Biochemist: This site asks a binder to cover greasy helical side chains while satisfying the charged groups and exposed backbone beside them. The target is a Lysobacter protein, possibly a single domain, listed as NODE_7, whole genome shotgun sequence.

Target: MKRQASNSHNPADDLDALSEALGALQSREDVRAFLLDLCTPAELEAMTGRWRVVPLLLQGIPYREIHSRTQVSVTTIGRVARTIDHGAGGYAAAIRHTDPELHPGDA

Starting nanobody: QVQLVESGGGLVQAGDSLRLSCAASGRTFDIFLMGWFRQAPGKERERVASITTKIGITDYADSVKGRFTISRDNAKRTLYLQMNTLKPEDTAVYYCAAYSVDGRAYWGQGTQVTVSS

This is the structural model for those sequences.
Amino acid sequence: MKRQASNSHNPADDLDALSEALGALQSREDVRAFLLDLCTPAELEAMTGRWRVVPLLLQGIPYREIHSRTQVSVTTIGRVARTIDHGAGGYAAAIRHTDPELHPGDA
Amino acid sequence: QVQLVESGGGLVQAGDSLRLSCAASGRTFDIFLMGWFRQAPGKERERVASITTKIGITDYADSVKGRFTISRDNAKRTLYLQMNTLKPEDTAVYYCAAYSVDGRAYWGQGTQVTVSS
């Protein structure tokens, strides 16, 4: 494939392309395989740790106990807490799709 | 820094409804989650329900699902708990809680709910 001679790299375009690839996958198995191919083990551990923190935060579990259960640093736990309400809305979207007890019209 | 004041408790009969309120004041901009907890005599404090302060994601204890509804009025900085179909087992002191992103938790003084059979 011939590379474009453009002099600009737009990180937003790269993120859009990756997002499109992820969104096109049709099964949990394909998503899992893609993440395994895309990420180092350390990257996977960091991402899965952040995701595991989300439901614990929603239950009001103290940060020290969350740290003990997940080995995620208190600093990261605090960042996840801020991101749930004040981020791009990705955690909320994932929760709505993975938790049948949520009300779709709460937003 | 954050003050929480509960109201709306009382004595009711089984099957009745009550609505609890919690007025929040002070520096609330760092609060990402609010909730209701309860403590019956001789028992540990237990979570009842929680809600995130901006987008409104809720979580309920199994024992109250379908009967209790948590909600928040952002303009009034007030948290509510609508308690329907009350049972004697719901008898407890109900506490409002607020959680800061820095890991601090703030608690109200509590309001008594007593459900007689």

Structural biologist: Every structure and binding effect here is inferred by computation, not observed. Numbering runs sequentially along each chain, with no antibody scheme. Each variant is compared with the parent sequence, meaning the best design so far.

Biochemist: The binder's F32, in CDR1, rests on target L57 and A81, while K54, in CDR2, lies against target D85 and hydrogen-bonds to it through the backbone. Would F32→V + K54→R hurt the binder's grip?

Structural biologist: Yes, predicted binding weakens greatly, and no reliable pose emerges. Valine may be too short to replace the ring, though either change could be responsible.

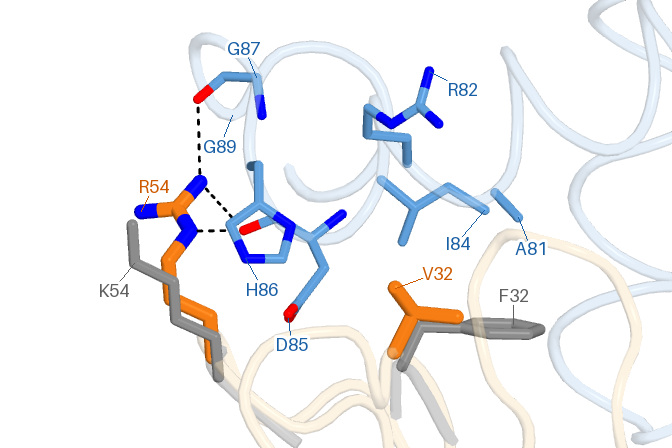
F32→V + K54→R near target A81, I84, D85 and H86, with old side chains gray, new ones orange and target residues blue. Each close-up shows one of several predicted models, with close polar atoms joined by dashes; the text follows the consensus of the predictions, so the two can differ.

Biochemist: G103, in the binder's CDR3, only grazes target Y63. Might G103→L be expected to bind more poorly?

Structural biologist: Yes, far poorer binding is expected, with no dependable placement. The loop may need glycine's flexibility or small size.

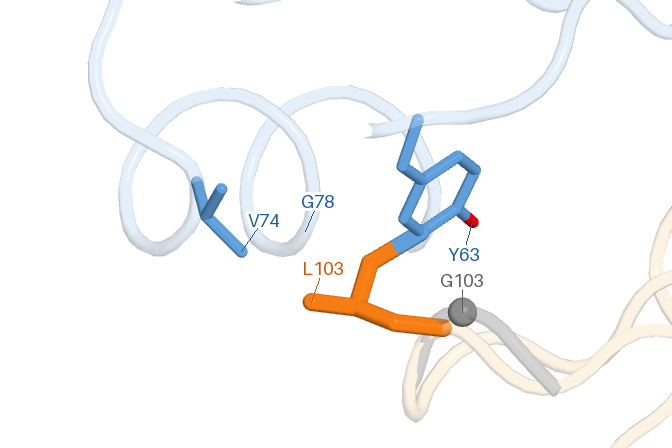
G103→L near target Y63, V74 and G78.

Biochemist: The binder's D59, in CDR2, brushes target L58 and Q59. D59→T: keep or toss, binding-wise?

Structural biologist: Keep; predicted binding improves, and this becomes the parent sequence. Threonine settles against target L58, probably a better neighbor for a methyl group than for a carboxylate.

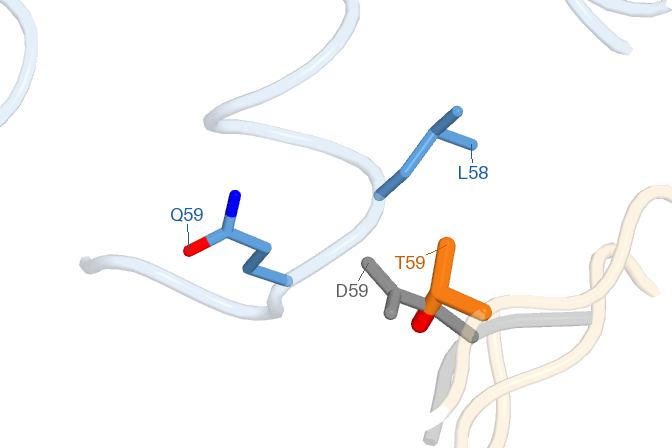
D59→T beside target L58 and Q59.

Biochemist: Binder T53 hydrogen-bonds to target D85 through side chain and backbone, I57 covers target L58, A92 and I95, and Y99 rests on target G60. Could T53→R + I57→T + Y99→G cost some grip?

Structural biologist: Yes, the modelled grip loosens and the pose shifts. R53 keeps just the backbone bond, T57 reaches only I95, and G99 has no stable contact. Binder K54 gains target H86, but binder V101 leaves target A81, and binder K65 loses its salt bridge to target E101. Reduced nonpolar coverage is a plausible cause.

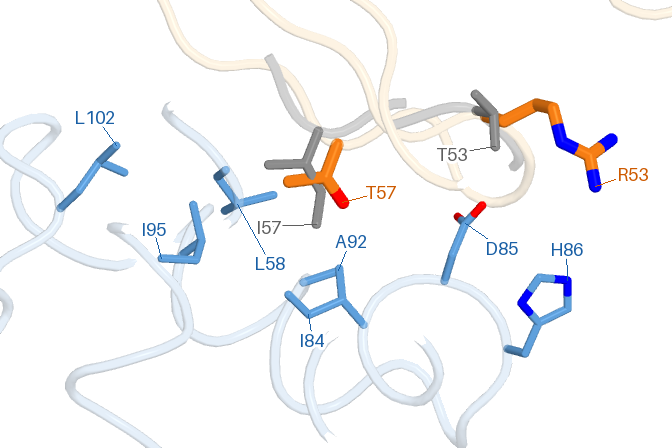
I57→T and T53→R near target L58, D85, A92 and I95.

Biochemist: In the binder's CDR2, S50 hydrogen-bonds to the backbone of target L58. I55 touches target D85 and A92, with a backbone bond to D85, and G103 skims target Y63. Would S50→R + I55→T + G103→S hurt?

Structural biologist: Yes, predicted binding falls sharply, with no trustworthy pose. Arginine may not fit where serine approaches the target backbone, but these changes can't be separated.

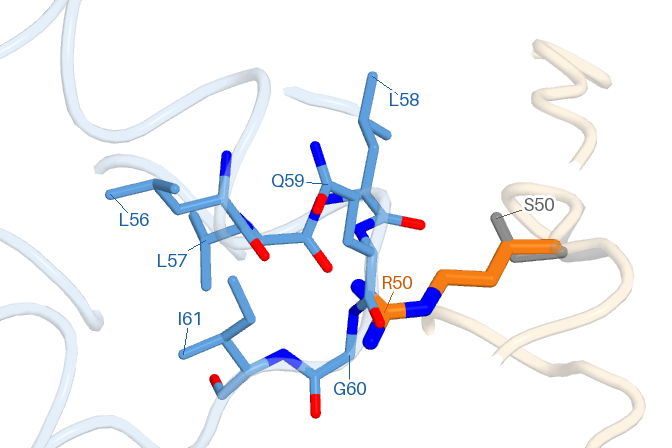
S50→R, laid onto the parent's pose, near target L58, Q59 and G60.

Biochemist: Might K54→V + I57→L + T59→D bind more poorly? Those binder residues meet, respectively, target D85, the L58, A92 and I95 patch, and L58.

Structural biologist: Yes, much poorer binding is expected, and the placement is unresolved. Restoring aspartate undoes the earlier gain, and the other changes may add to the cost.

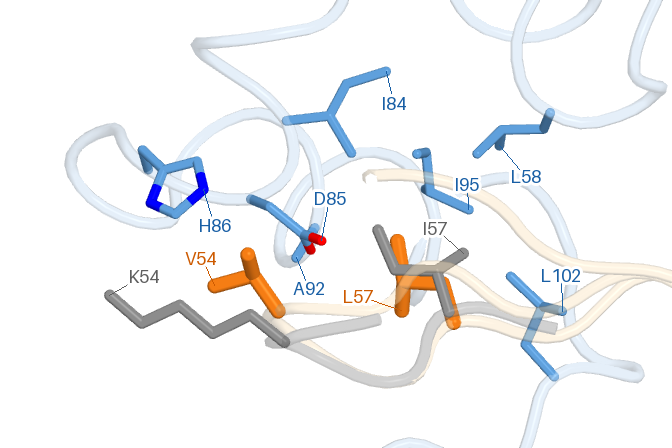
I57→L and K54→V, laid onto the parent's pose, near target L58, D85, A92 and I95.

Biochemist: Binder I57 sits on that same patch, and Y99, in CDR3, on target G60. I57→L + Y99→N: keep or toss?

Structural biologist: Toss; computed binding worsens. Leucine retains L58 and A92 but misses I95, asparagine hardly reaches G60, and binder K65 loses contact with target E101. Isoleucine's branching may suit the patch better, although the change at 99 could matter as much.

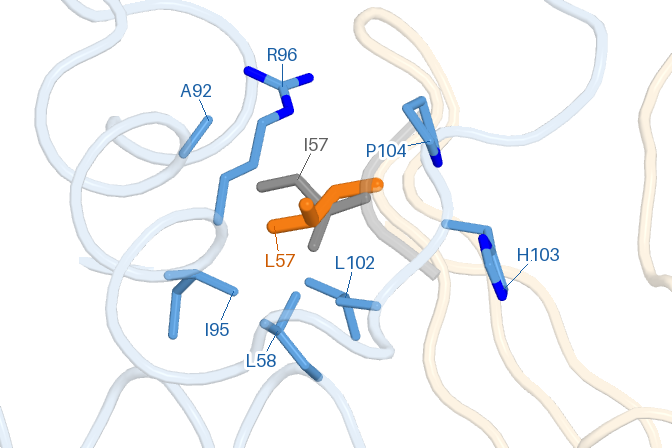
I57→L near target L58, A92 and I95.

Biochemist: Binder K54 lies along target D85 and bonds to it through the backbone. Could K54→Y alone cost some grip?

Structural biologist: Yes, the predicted grip loosens. Tyrosine preserves those contacts and adds target H86, while binder T53 loses its side-chain bond to D85. Removing a positive charge beside aspartate may outweigh the extra packing.

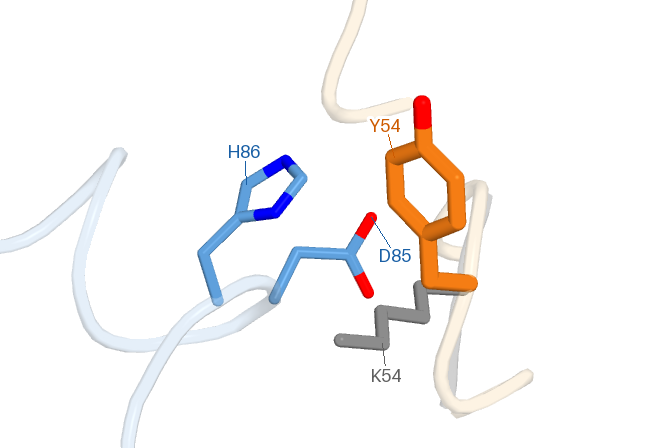
K54→Y beside target D85 and H86.

Biochemist: Binder T52 touches target I84 and hydrogen-bonds to D85, which K54 also contacts. Would T52→L + K54→M hurt?

Structural biologist: Yes, predicted binding weakens greatly. L52 touches target L58 and I84 but has no hydroxyl for D85. M54 keeps its backbone bond and adds target H86, while binder I57 loses L58. The aspartate is probably left short of polar partners.

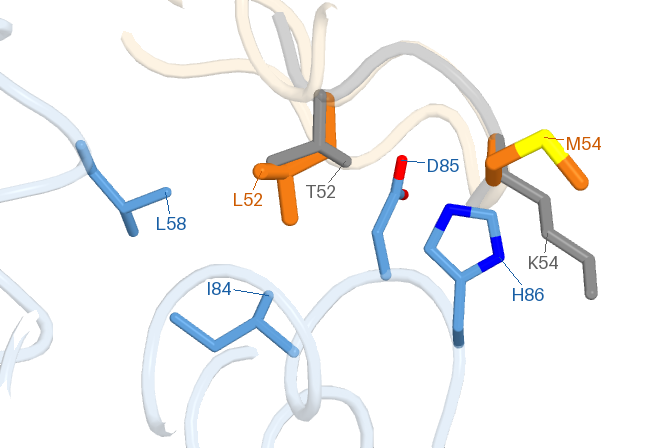
T52→L + K54→M near target L58, I84, D85 and H86.

Biochemist: Binder S50 bonds to the backbone of target L58. Might S50→D bind more poorly?

Structural biologist: Yes, far poorer binding is expected, with no convincing pose. Serine probably donates its hydrogen bond to a carbonyl. A charged aspartate cannot do that, and would be costly to bury.

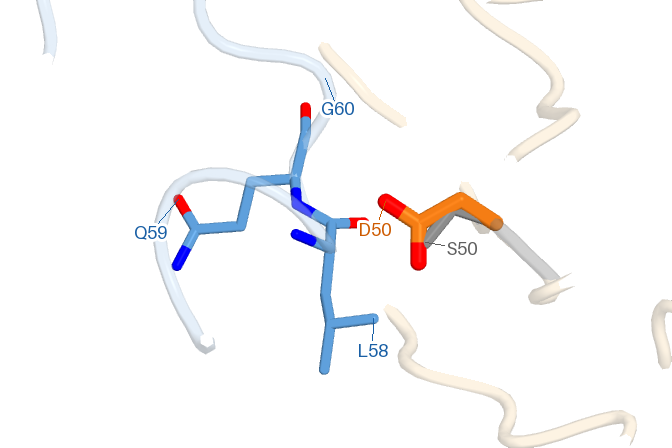
S50→D, laid onto the parent's pose, near target L58, Q59 and G60.

Biochemist: Binder F32 covers target L57 and A81, and K54 adjoins target D85. F32→W + K54→Y: keep or toss?

Structural biologist: Toss; predicted binding is much worse, and no pose is credible. K54→Y alone costs less, so tryptophan seems to add harm, perhaps through its bulk.

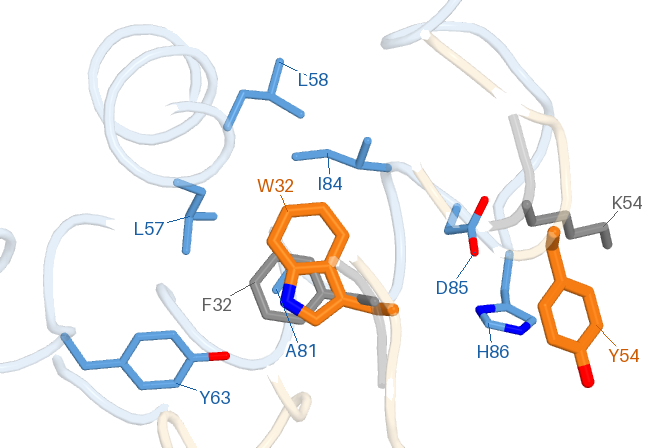
F32→W + K54→Y near target L57, Y63, A81, D85 and H86.

Biochemist: Binder L33 touches target L58, and I55 meets target D85 and A92. V101 rests on target A81 and R82, with a backbone bond to Y63. Could L33→F + I55→N + V101→Q cost some grip?

Structural biologist: Yes, the modelled grip loosens drastically, leaving the binder without a clear position. Two aliphatic residues turn polar and another grows, so the blame can't be assigned.

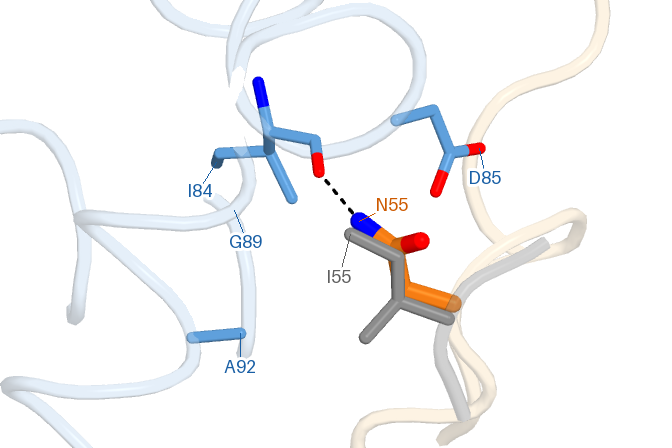
I55→N near target I84, D85, G89 and A92.

Biochemist: Binder L33 and I57 both contact target L58, with I57 also reaching A92 and I95. Would L33→W + I57→F hurt?

Structural biologist: Yes, predicted binding drops steeply, with no reliable arrangement. Two larger rings may overcrowd the space around L58.

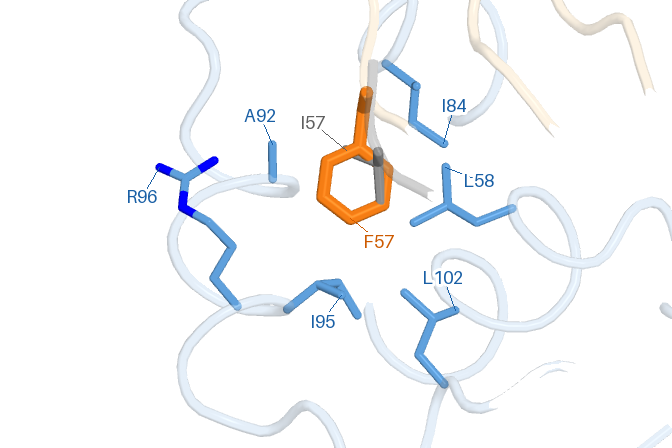
I57→F near target L58, I84, A92 and I95.

Biochemist: Binder G103 scarcely meets target Y63. Might G103→E bind more poorly?

Structural biologist: Yes, poorer binding is expected. Glutamate does lean against Y63, so the contacts don't explain the loss. As with leucine, giving up glycine may strain the loop.

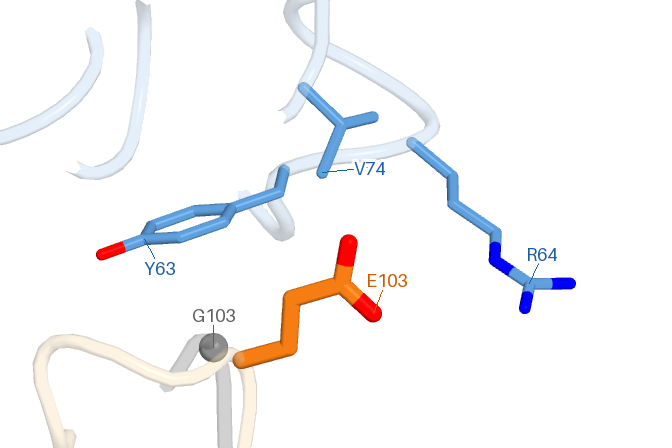
G103→E near target Y63, R64 and V74.

Biochemist: In the binder's CDR3, Y99 rests on target G60, while S100 and G103 graze target Y63. Y99→P + S100→T + G103→I: keep or toss?

Structural biologist: Toss; computed binding worsens. Proline still meets G60, T100 brushes target P62 and Y63, and I103 brushes P62 and R64. Binder F32 gains target I84 and D85, and K54 gains H86. However, T53's side chain and K54's backbone lose their bonds to D85, as does V101's backbone to Y63. A stiffer loop may disturb the wider interface.

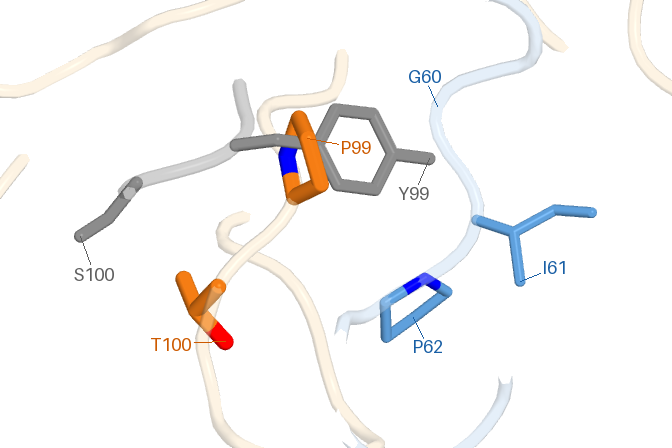
Y99→P and S100→T near target G60, I61 and P62, with the old binder laid onto the new pose.

Biochemist: Binder F32 covers target L57 and A81, S50 bonds to target L58's backbone, and I55 meets target D85 and A92. Could F32→Y + S50→T + I55→V cost some grip?

Structural biologist: No, the predicted grip tightens, and this becomes the parent sequence. Y32 adds target Y63, while T50 keeps the hydrogen bond and adds target Q59. V55 gives up A92 but retains its packing and backbone bond with D85. These modest changes seem to refine the fit, though none can be credited individually.

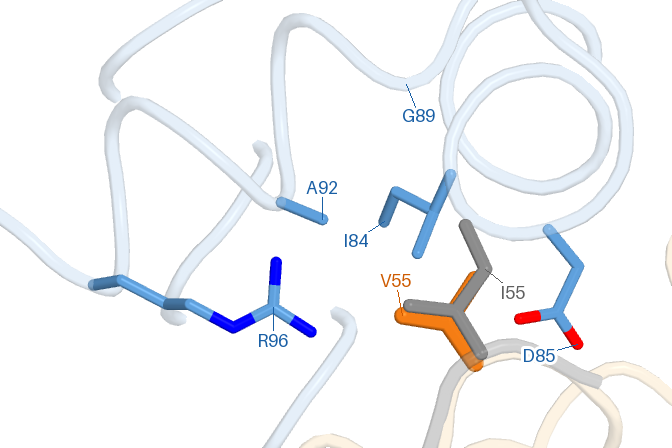
I55→V near target I84, D85 and A92.

Biochemist: Binder T53 bonds to target D85 through side chain and backbone. Y99 rests on target G60 and now bonds to its backbone too. Would T53→Y + Y99→M hurt?

Structural biologist: No, predicted binding improves, and both changes enter the parent sequence. Y53 keeps only the backbone bond, and M99 simply lies against G60. The contacts don't account for the gain, but they suggest those side-chain hydrogen bonds are dispensable here.

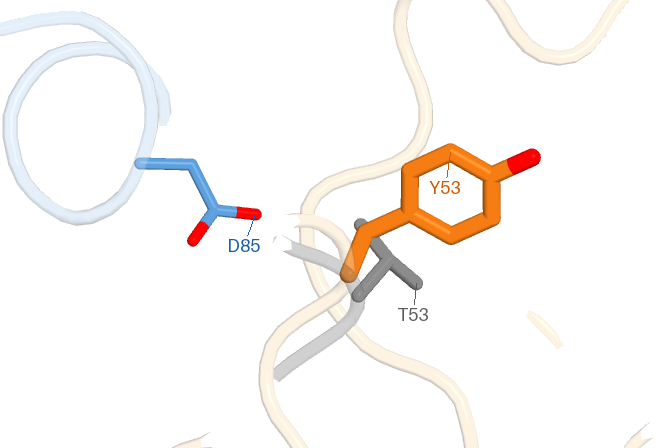
T53→Y beside target D85.

Biochemist: Binder Y53 and V55 make backbone bonds to target D85, V55 also leans on it, and M99 touches target G60. Might Y53→T + V55→I + M99→W bind more poorly?

Structural biologist: Yes, poorer binding is expected. Binder T53 and T52 regain side-chain bonds to D85, I55 recovers target A92, and W99 bonds to G60's backbone. Binder Y60 also reaches target H103, but Y32 loses target Y63. That loss may matter, and added contacts evidently don't guarantee a better prediction.

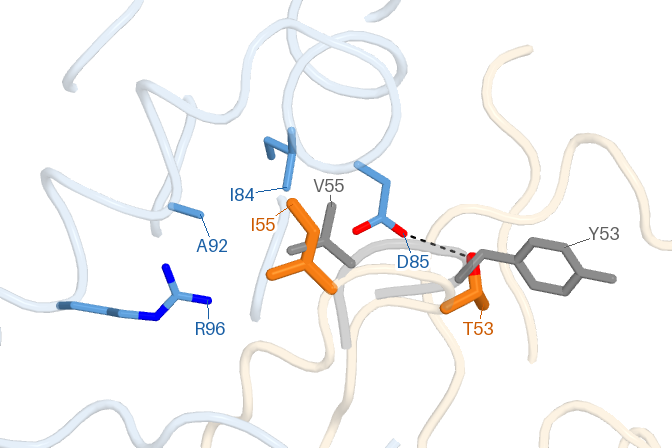
V55→I and Y53→T near target I84, D85, A92 and R96.

Biochemist: Which design comes out best overall?

Structural biologist: The one carrying F32→Y + S50→T + T53→Y + I55→V + D59→T + Y99→M. It is predicted to bind far better than the start, with a confidently modelled interface.

Final nanobody: QVQLVESGGGLVQAGDSLRLSCAASGRTFDIYLMGWFRQAPGKERERVATITYKVGITTYADSVKGRFTISRDNAKRTLYLQMNTLKPEDTAVYYCAAMSVDGRAYWGQGTQVTVSS

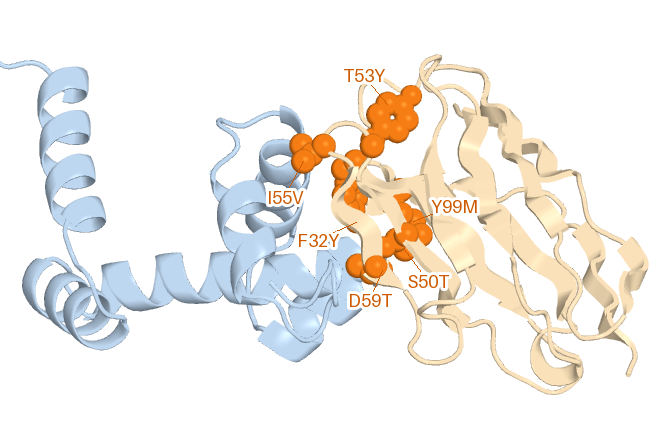
The whole final complex, with the target pale blue, the binder pale orange and side chains that differ from the start as orange spheres.

Biochemist: So what does this target want from a binder?

Structural biologist: The predictions favor moderately sized side chains around target L58. These are binder L33, I57, which also covers target A92 and I95, and T59, which also reaches target L102. Binder position 50 suits a small hydroxyl residue that bonds to L58's backbone, and T50 joins framework R47 against target Q59.

Target D85 takes backbone hydrogen bonds from binder 53 to 55, with lysine favored at 54 and threonine retained at 52. Binder Y32 spans target L57, Y63 and A81, M99 covers target G60, and V101 rests on target A81 and R82 while its backbone bonds to Y63.

The predictions argue against aspartate at binder 50 or 59, tyrosine at 54, and replacing G103. Less certainly, because the changes come in combination, they disfavor arginine at 50, leucine at 52, valine or tryptophan at 32, and large rings at 33 or 57.